Side-chain swaps in a minibinder for a Lactococcus oxidoreductase

The target, from a Lactococcus NADP-dependent oxidoreductase domain-containing protein: MVDLFNFADIKPSVLQVETHPYHQQKELQEFLKPYGTKIESWYPLGHGDQRLLDESRLKKIAQKYNKTVAQIILRWHIQEGIIVFPRSTRVEHLAENINIFDFELSCTEIKEIRKLDKKQPYFTMTYDEQVQNFLSWKLKD

The starting design, a helical minibinder of 78 residues: SNPYMIRFARLAVRAGFNLLRRDPSEENKRDVRKLIRALKEMRRKNLKSKNPKIRKEARKYAPEMQRMIDDLEAALRQ

The two are predicted to dock like this:
Amino acid sequence: MVDLFNFADIKPSVLQVETHPYHQQKELQEFLKPYGTKIESWYPLGHGDQRLLDESRLKKIAQKYNKTVAQIILRWHIQEGIIVFPRSTRVEHLAENINIFDFELSCTEIKEIRKLDKKQPYFTMTYDEQVQNFLSWKLKD
Amino acid sequence: SNPYMIRFARLAVRAGFNLLRRDPSEENKRDVRKLIRALKEMRRKNLKSKNPKIRKEARKYAPEMQRMIDDLEAALRQ
């Protein structure tokens, strides 16, 4: 199946899909590795889902580092090799978001965050649909 | 390499310039001053980080970081 797309077809270097601690896309990330495609997170903070922001395991980690839960989630994306950018245009929020480069989550903390994966997107697209969309993607003029 | 630090900084600096260009009110200048302090603190902390990977990236981008800080400070004086 994959061999049908190896003529001249160029795959994107970045695929933007919903990704956050409750929907971590680990299977898709592994599928994309041979193509050199990175996930860029869409809705990295779960589209304002208060359950994610109130997640006790994230709050515990945030307290340890004297950070916000949002800063922990953004740092987690970076350490998982997931591209993430702040969506705010407010300078105050952007100033807060740059304060994620003075610490690292430990291996234990990364494992704790991985346990939060519910594989439950807010905007439904299954693993198979994401793979099929990627395999059919073509560079447009 | 890990370009996240500089990419986040570039986005924040662009937003700071755009804010001042559109509305140089005292409230917005205060927010840009907060951004400048955050950029300076990030640069200082990362250059002194005990993690050599963070230090290496900080040294690589230190000249650009300083230039962006200087340019924002100059924009505040106008």

The site combines the target's helical residues Ile78, Val91, Leu94 and Ala95 with loop residues including Phe85, Ile98, Phe101 and Asp102. It is largely hydrophobic, with charges around it, and the binder meets it mainly through its first two helices. All structures and outcomes here come from computer prediction, and none has been checked by experiment. Each trial makes one swap in the incumbent, the best binder so far, and is judged against it.

What does Gly16→Ala do in the binder's first helix?

Prediction: the rank is about the same. Gly16 only grazes the target's Val91, and alanine makes no lasting contact. A methyl group apparently fits without adding anything, so glycine stays.

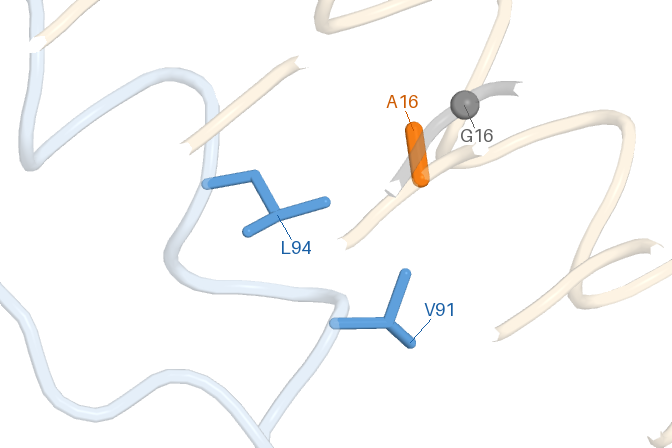
Gly16→Ala near the target's Val91 and Leu94, with the old residue gray, the new one orange and target residues blue. The close-ups each come from a single predicted structure, whose polar contacts are dashed; some don't hold up in repeat predictions, and the text doesn't count them.

How does Gly16→Tyr fare at the same position?

Prediction: it ranks far lower. Where glycine brushed the target's Val91, there is now a large ring, and the complex cannot be modelled reliably. The space may admit only a small residue.

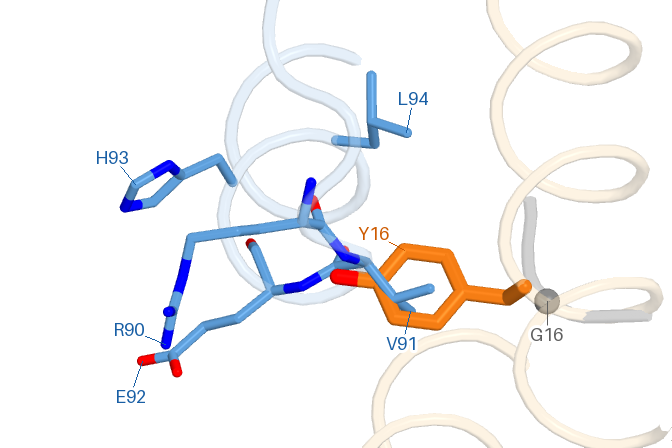
Gly16→Tyr laid onto the incumbent's pose, beside target residues Arg90 to Leu94.

What about Ala15→Ile, one residue earlier?

Prediction: binding is expected to weaken. Ala15 lightly touches the target's Thr89, Val91 and Leu94, while the isoleucine variant has no dependable placement. A branched side chain perhaps crowds this approach, even though it is hydrophobic.

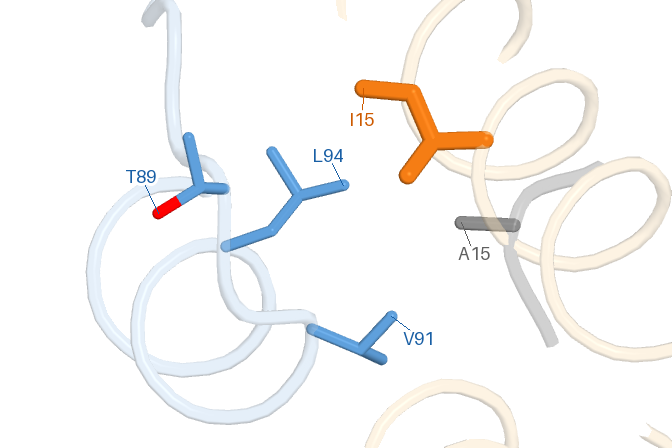
Ala15→Ile with the target's Thr89, Val91 and Leu94.

What follows from Arg7→Lys in the first helix?

Prediction: the rank is essentially unchanged. Both side chains rest against the target's Phe85. Each is long and positively charged, which probably makes them interchangeable here. The incumbent keeps arginine.

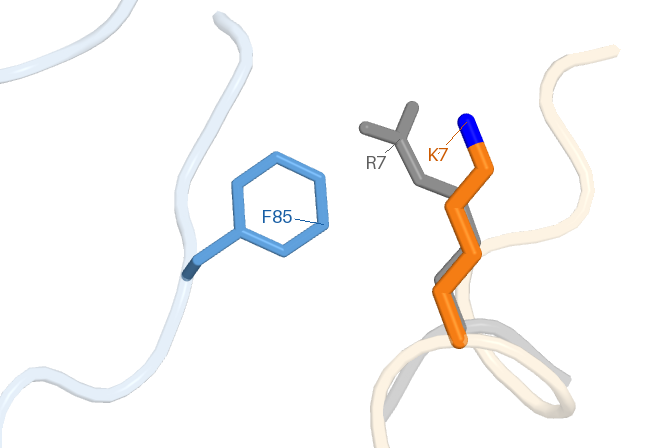
Arg7→Lys beside the target's Phe85.

What happens with Phe8→Tyr, next along that helix?

Prediction: the design ranks higher and becomes the incumbent. Phe8 lies among the target's Val84, Phe85, Pro86, Asn97, Ile98, Ile100 and Phe101. Tyrosine keeps Phe85, Ile98 and Phe101 and gives up the rest, but it now presses against Leu94 and hydrogen-bonds to that residue's backbone. The likely advantage is a ring that suits the hydrophobic pocket, tipped with a hydroxyl that finds a polar partner.

The wider interface adjusts too. The binder's Ala12 reaches Leu94, Met42 reaches Phe101, and Asn46 bonds to the Phe101 backbone, while Tyr4 lets go of the target's Ile82 and Ile83, and Arg7 leaves Phe85.

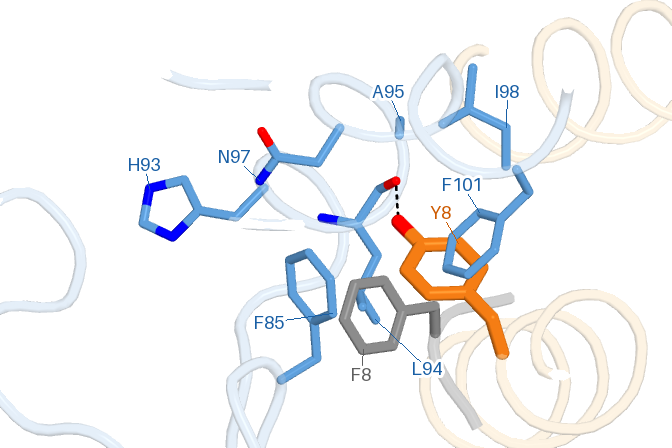
Phe8→Tyr among target residues including Phe85, Leu94, Ile98 and Phe101.

What does Ser49→Lys do in the loop after the second helix?

Prediction: the rank drops sharply. Ser49 just reaches the target's Asp102, and with lysine no trustworthy arrangement emerges. A positive charge near an aspartate looks attractive, and the contacts do not explain the loss. The loop may need a compact residue.

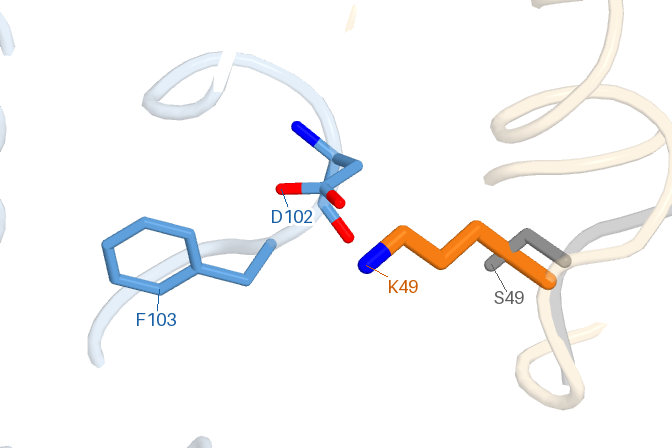
Ser49→Lys laid onto the incumbent's pose, near the target's Asp102 and Phe103.

How does Lys34→Glu fare in the second helix?

Prediction: it ranks much lower. Lys34 has only glancing contact with the target's Ala95, yet reversing its charge leaves the binder's position uncertain. One possibility is added repulsion, since the binder's nearby Asp31 already sits close to the target's Glu92.

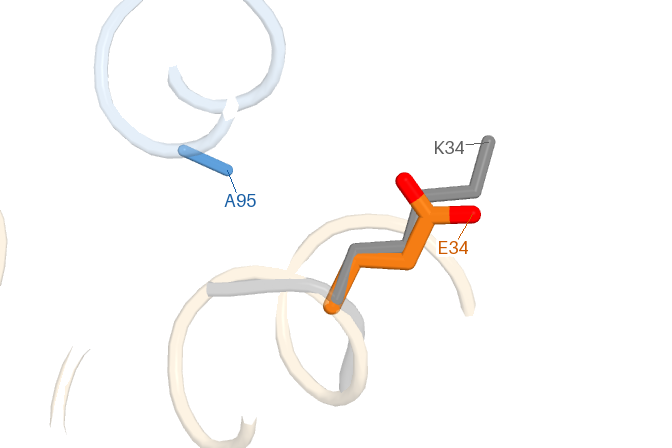
Lys34→Glu laid onto the incumbent's pose, near the target's Ala95.

What about Ala38→Trp, a turn further on?

Prediction: the swap is predicted to weaken binding greatly. Ala38 nestles against the target's Ala95 and Ile98, whereas the tryptophan variant finds no convincing fit. The helix probably runs too close to the target here to make room for an indole.

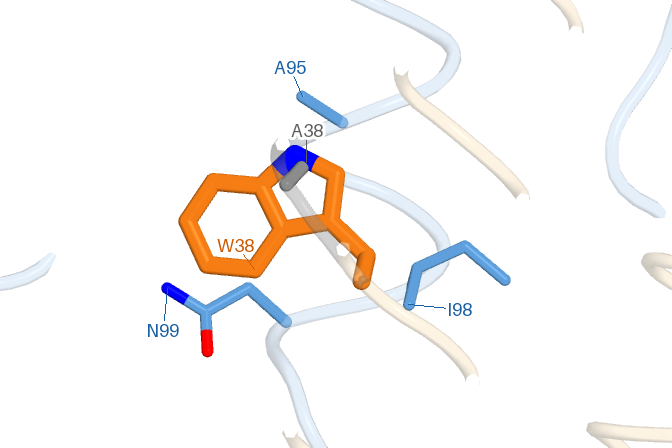
Ala38→Trp with the target's Ala95, Ile98 and Asn99.

What follows from Ile54→Gly in the third helix?

Prediction: the design ranks lower. Ile54 leans on the target's Asp102 and Phe103, and glycine holds neither. The binder's Tyr8 also moves its hydrogen bond from the target's Leu94 to Val84. Lost packing may be responsible, along with glycine's tendency to loosen a helix.

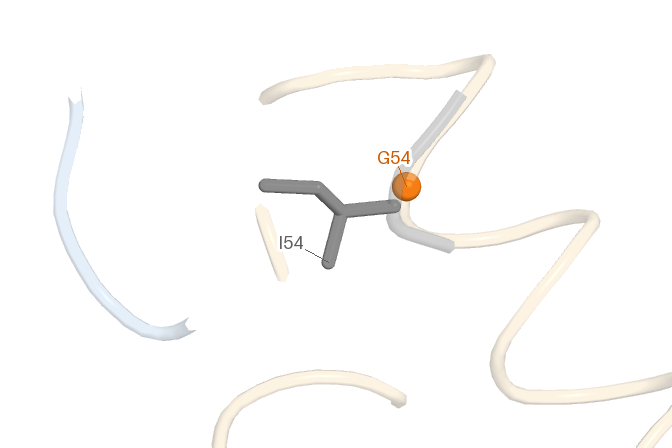
Ile54→Gly with the old binder laid onto the new pose and no target residue near enough to draw.

What happens with Leu35→Lys in the second helix?

Prediction: the rank falls a long way. Leu35 covers the target's Val91 and Ala95, and with lysine the modelled complex becomes unreliable. Burying a charge against these nonpolar side chains is presumably costly.

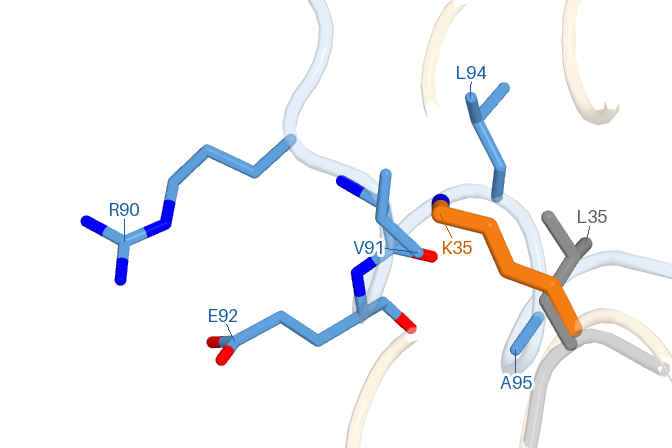
Leu35→Lys laid onto the incumbent's pose, near target residues including Val91 and Ala95.

How does Met42→Leu fare further along that helix?

Prediction: it ranks far higher and joins Tyr8 in a new incumbent. Met42 touches the target's Ile98 and Phe101. Leucine keeps both and adds Asp102, while the binder's Ala38 slips off Ala95. These changes seem modest for so large a gain, but a shorter, branched, less flexible side chain may fit this surface more snugly.

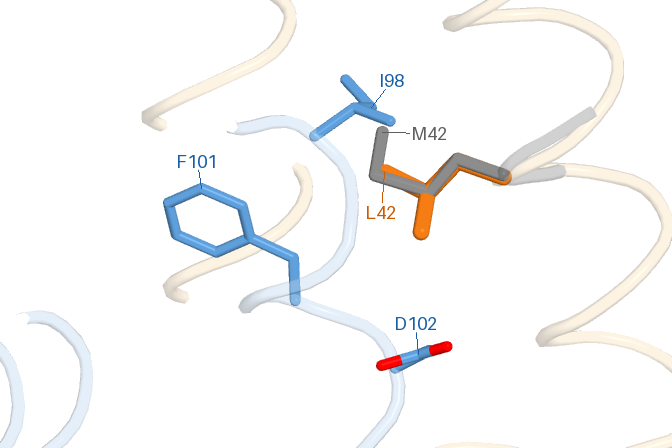
Met42→Leu against the target's Ile98, Phe101 and Asp102.

What does Asn46→Tyr do, another turn along?

Prediction: a large loss of binding is expected. Asn46 hydrogen-bonds to the backbone of the target's Phe101 and touches Asp102. Tyrosine also bonds to that backbone, but it lies against Phe101 and gives up Asp102. Elsewhere the binder's Tyr8 loses the target's Phe85, and Tyr4 loses Gln79, suggesting that the extra bulk disturbs the fit of the first helix.

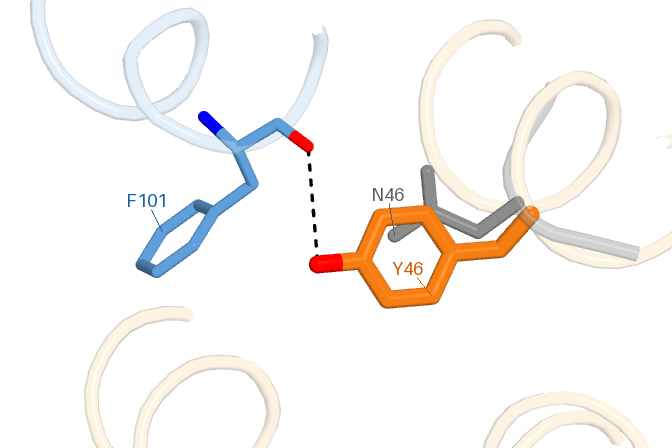
Asn46→Tyr beside the target's Phe101, with the old binder laid onto the new pose.

What about Leu19→Arg in the first helix?

Prediction: the design ranks far lower. Both residues contact the target's Val91, but with arginine the binder's Tyr8 leaves Leu94 and bonds to the backbone of the target's Val84 instead. A long, charged side chain is probably a poor partner for valine and may unsettle the helix's position.

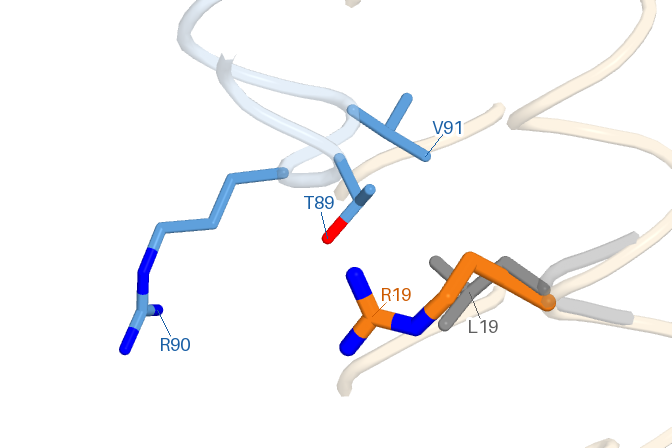
Leu19→Arg near the target's Thr89, Arg90 and Val91, with the old binder laid onto the new pose.

What follows from Asp31→Ala in the second helix?

Prediction: the rank declines steeply. Asp31 lies near the like charge of the target's Glu92. Alanine removes that pairing and touches Val91, but the whole binder shifts. Its Tyr4 loses the target's Ile78, Gln79 and Phe101, while its Ser1 and Asn2 form hydrogen bonds to the target's Arg75. Why this happens is unclear, though it shows that removing an apparent repulsion need not help.

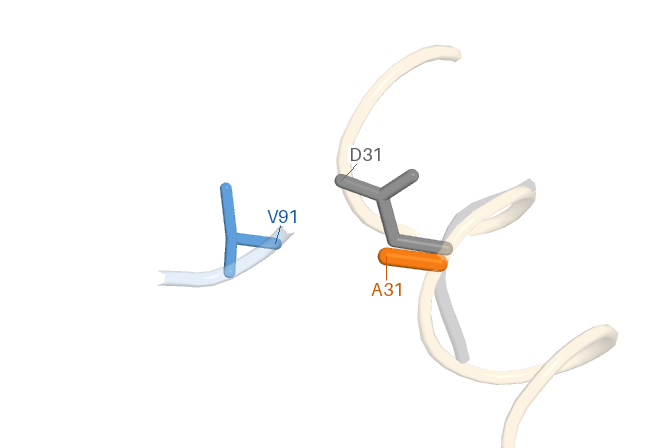
Asp31→Ala near the target's Val91, with the old binder laid onto the new pose.

What happens with Tyr8→Arg in the first helix?

Prediction: it ranks far below the incumbent. Tyr8 sits among the target's Phe85, Leu94, Ile98 and Phe101, and arginine yields no credible placement for the binder. Although arginine can donate hydrogen bonds, its charge probably does not suit this hydrophobic pocket.

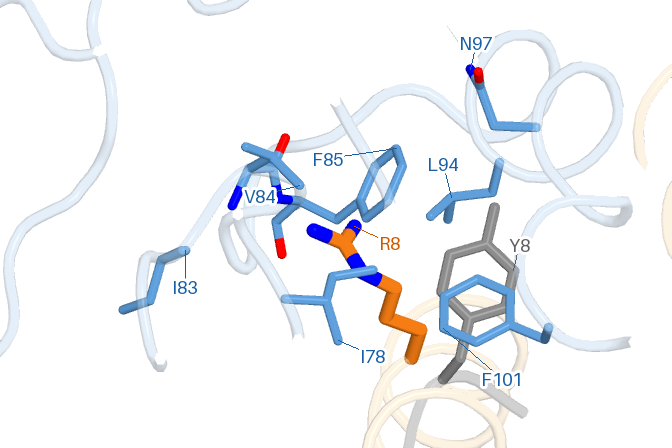
Tyr8→Arg laid onto the incumbent's pose, among target residues including Phe85, Leu94 and Phe101.

How does Tyr8→Gln fare in the same place?

Prediction: the swap is predicted to weaken binding considerably. The binder shifts, and glutamine bonds to the backbone of the target's Val84. It keeps Phe101 but loses Phe85, Leu94 and Ile98. Taken with phenylalanine, tyrosine and arginine, this suggests that the pocket needs a ring first, with a hydrogen bond as a bonus.

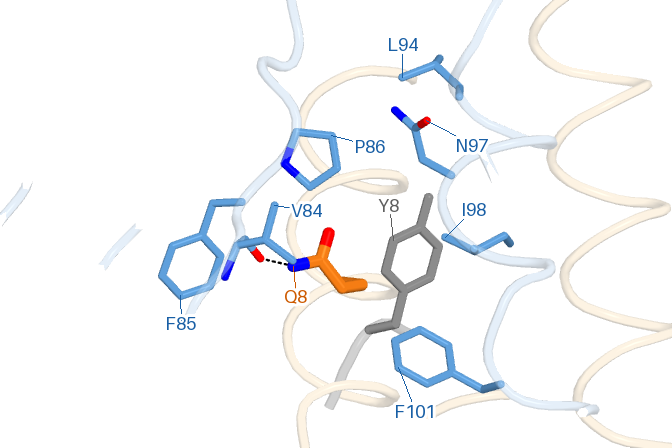
Tyr8→Gln among target residues including Val84, Phe85, Leu94 and Phe101.

What does Gly16→Phe do in the first helix?

Prediction: the design ranks much lower. Glycine scarcely meets the target's Val91, whereas phenylalanine lies against both Val91 and Leu94. However, the binder's Tyr4 loses the target's Gln79, and Leu11 loses Arg87. With alanine tolerated and both rings disfavored, bulk here probably forces a poorer fit despite the new contacts.

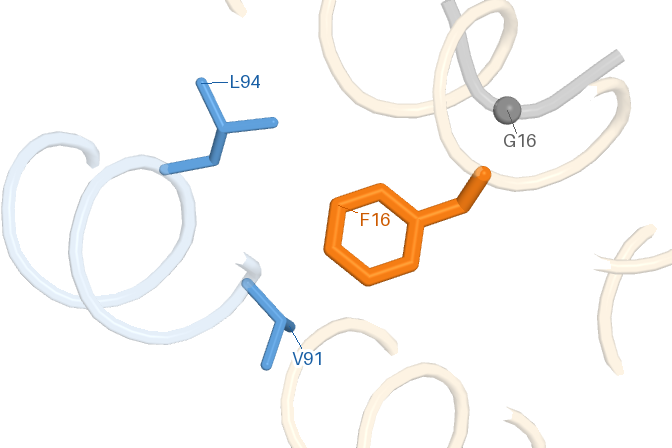
Gly16→Phe against the target's Val91 and Leu94.

The best design overall carries Phe8→Tyr and Met42→Leu. It ranks far higher than the start, and its interface is predicted with confidence.

Its sequence: SNPYMIRYARLAVRAGFNLLRRDPSEENKRDVRKLIRALKELRRKNLKSKNPKIRKEARKYAPEMQRMIDDLEAALRQ

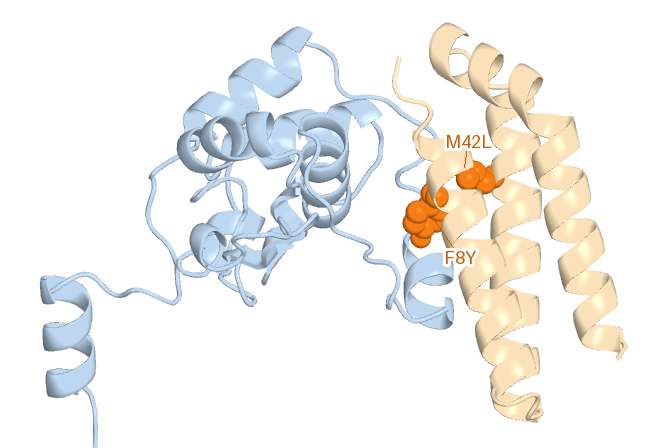
The final complex, with the target pale blue, the binder pale orange and the side chains at binder positions 8 and 42 as orange spheres.

What does this target want from a binder? The predictions favor an aromatic ring at position 8, preferably tyrosine, which lies among the target's Phe85, Leu94, Ile98 and Phe101 and bonds to the Leu94 backbone. They favor leucine at position 42, against Ile98, Phe101 and Asp102. Around these, the binder's Leu19 and Leu35 cover the target's Val91, its Ile54 rests on Asp102 and Phe103, and its Asn46 bonds to the Phe101 backbone. The binder's Tyr4 on Ile78, Gln79 and Phe101, and its Lys45 in a salt bridge with Asp102, also belong to the modelled interface, though neither is varied.

The predictions also favor small residues at binder positions 15, 16 and 38, and keeping Asp31, Lys34 and Ser49, while position 7 accepts arginine or lysine. They count against positive charges at 8, 19 and 35, glutamine at 8, glycine at 54, and large rings at 16, 38 and 46.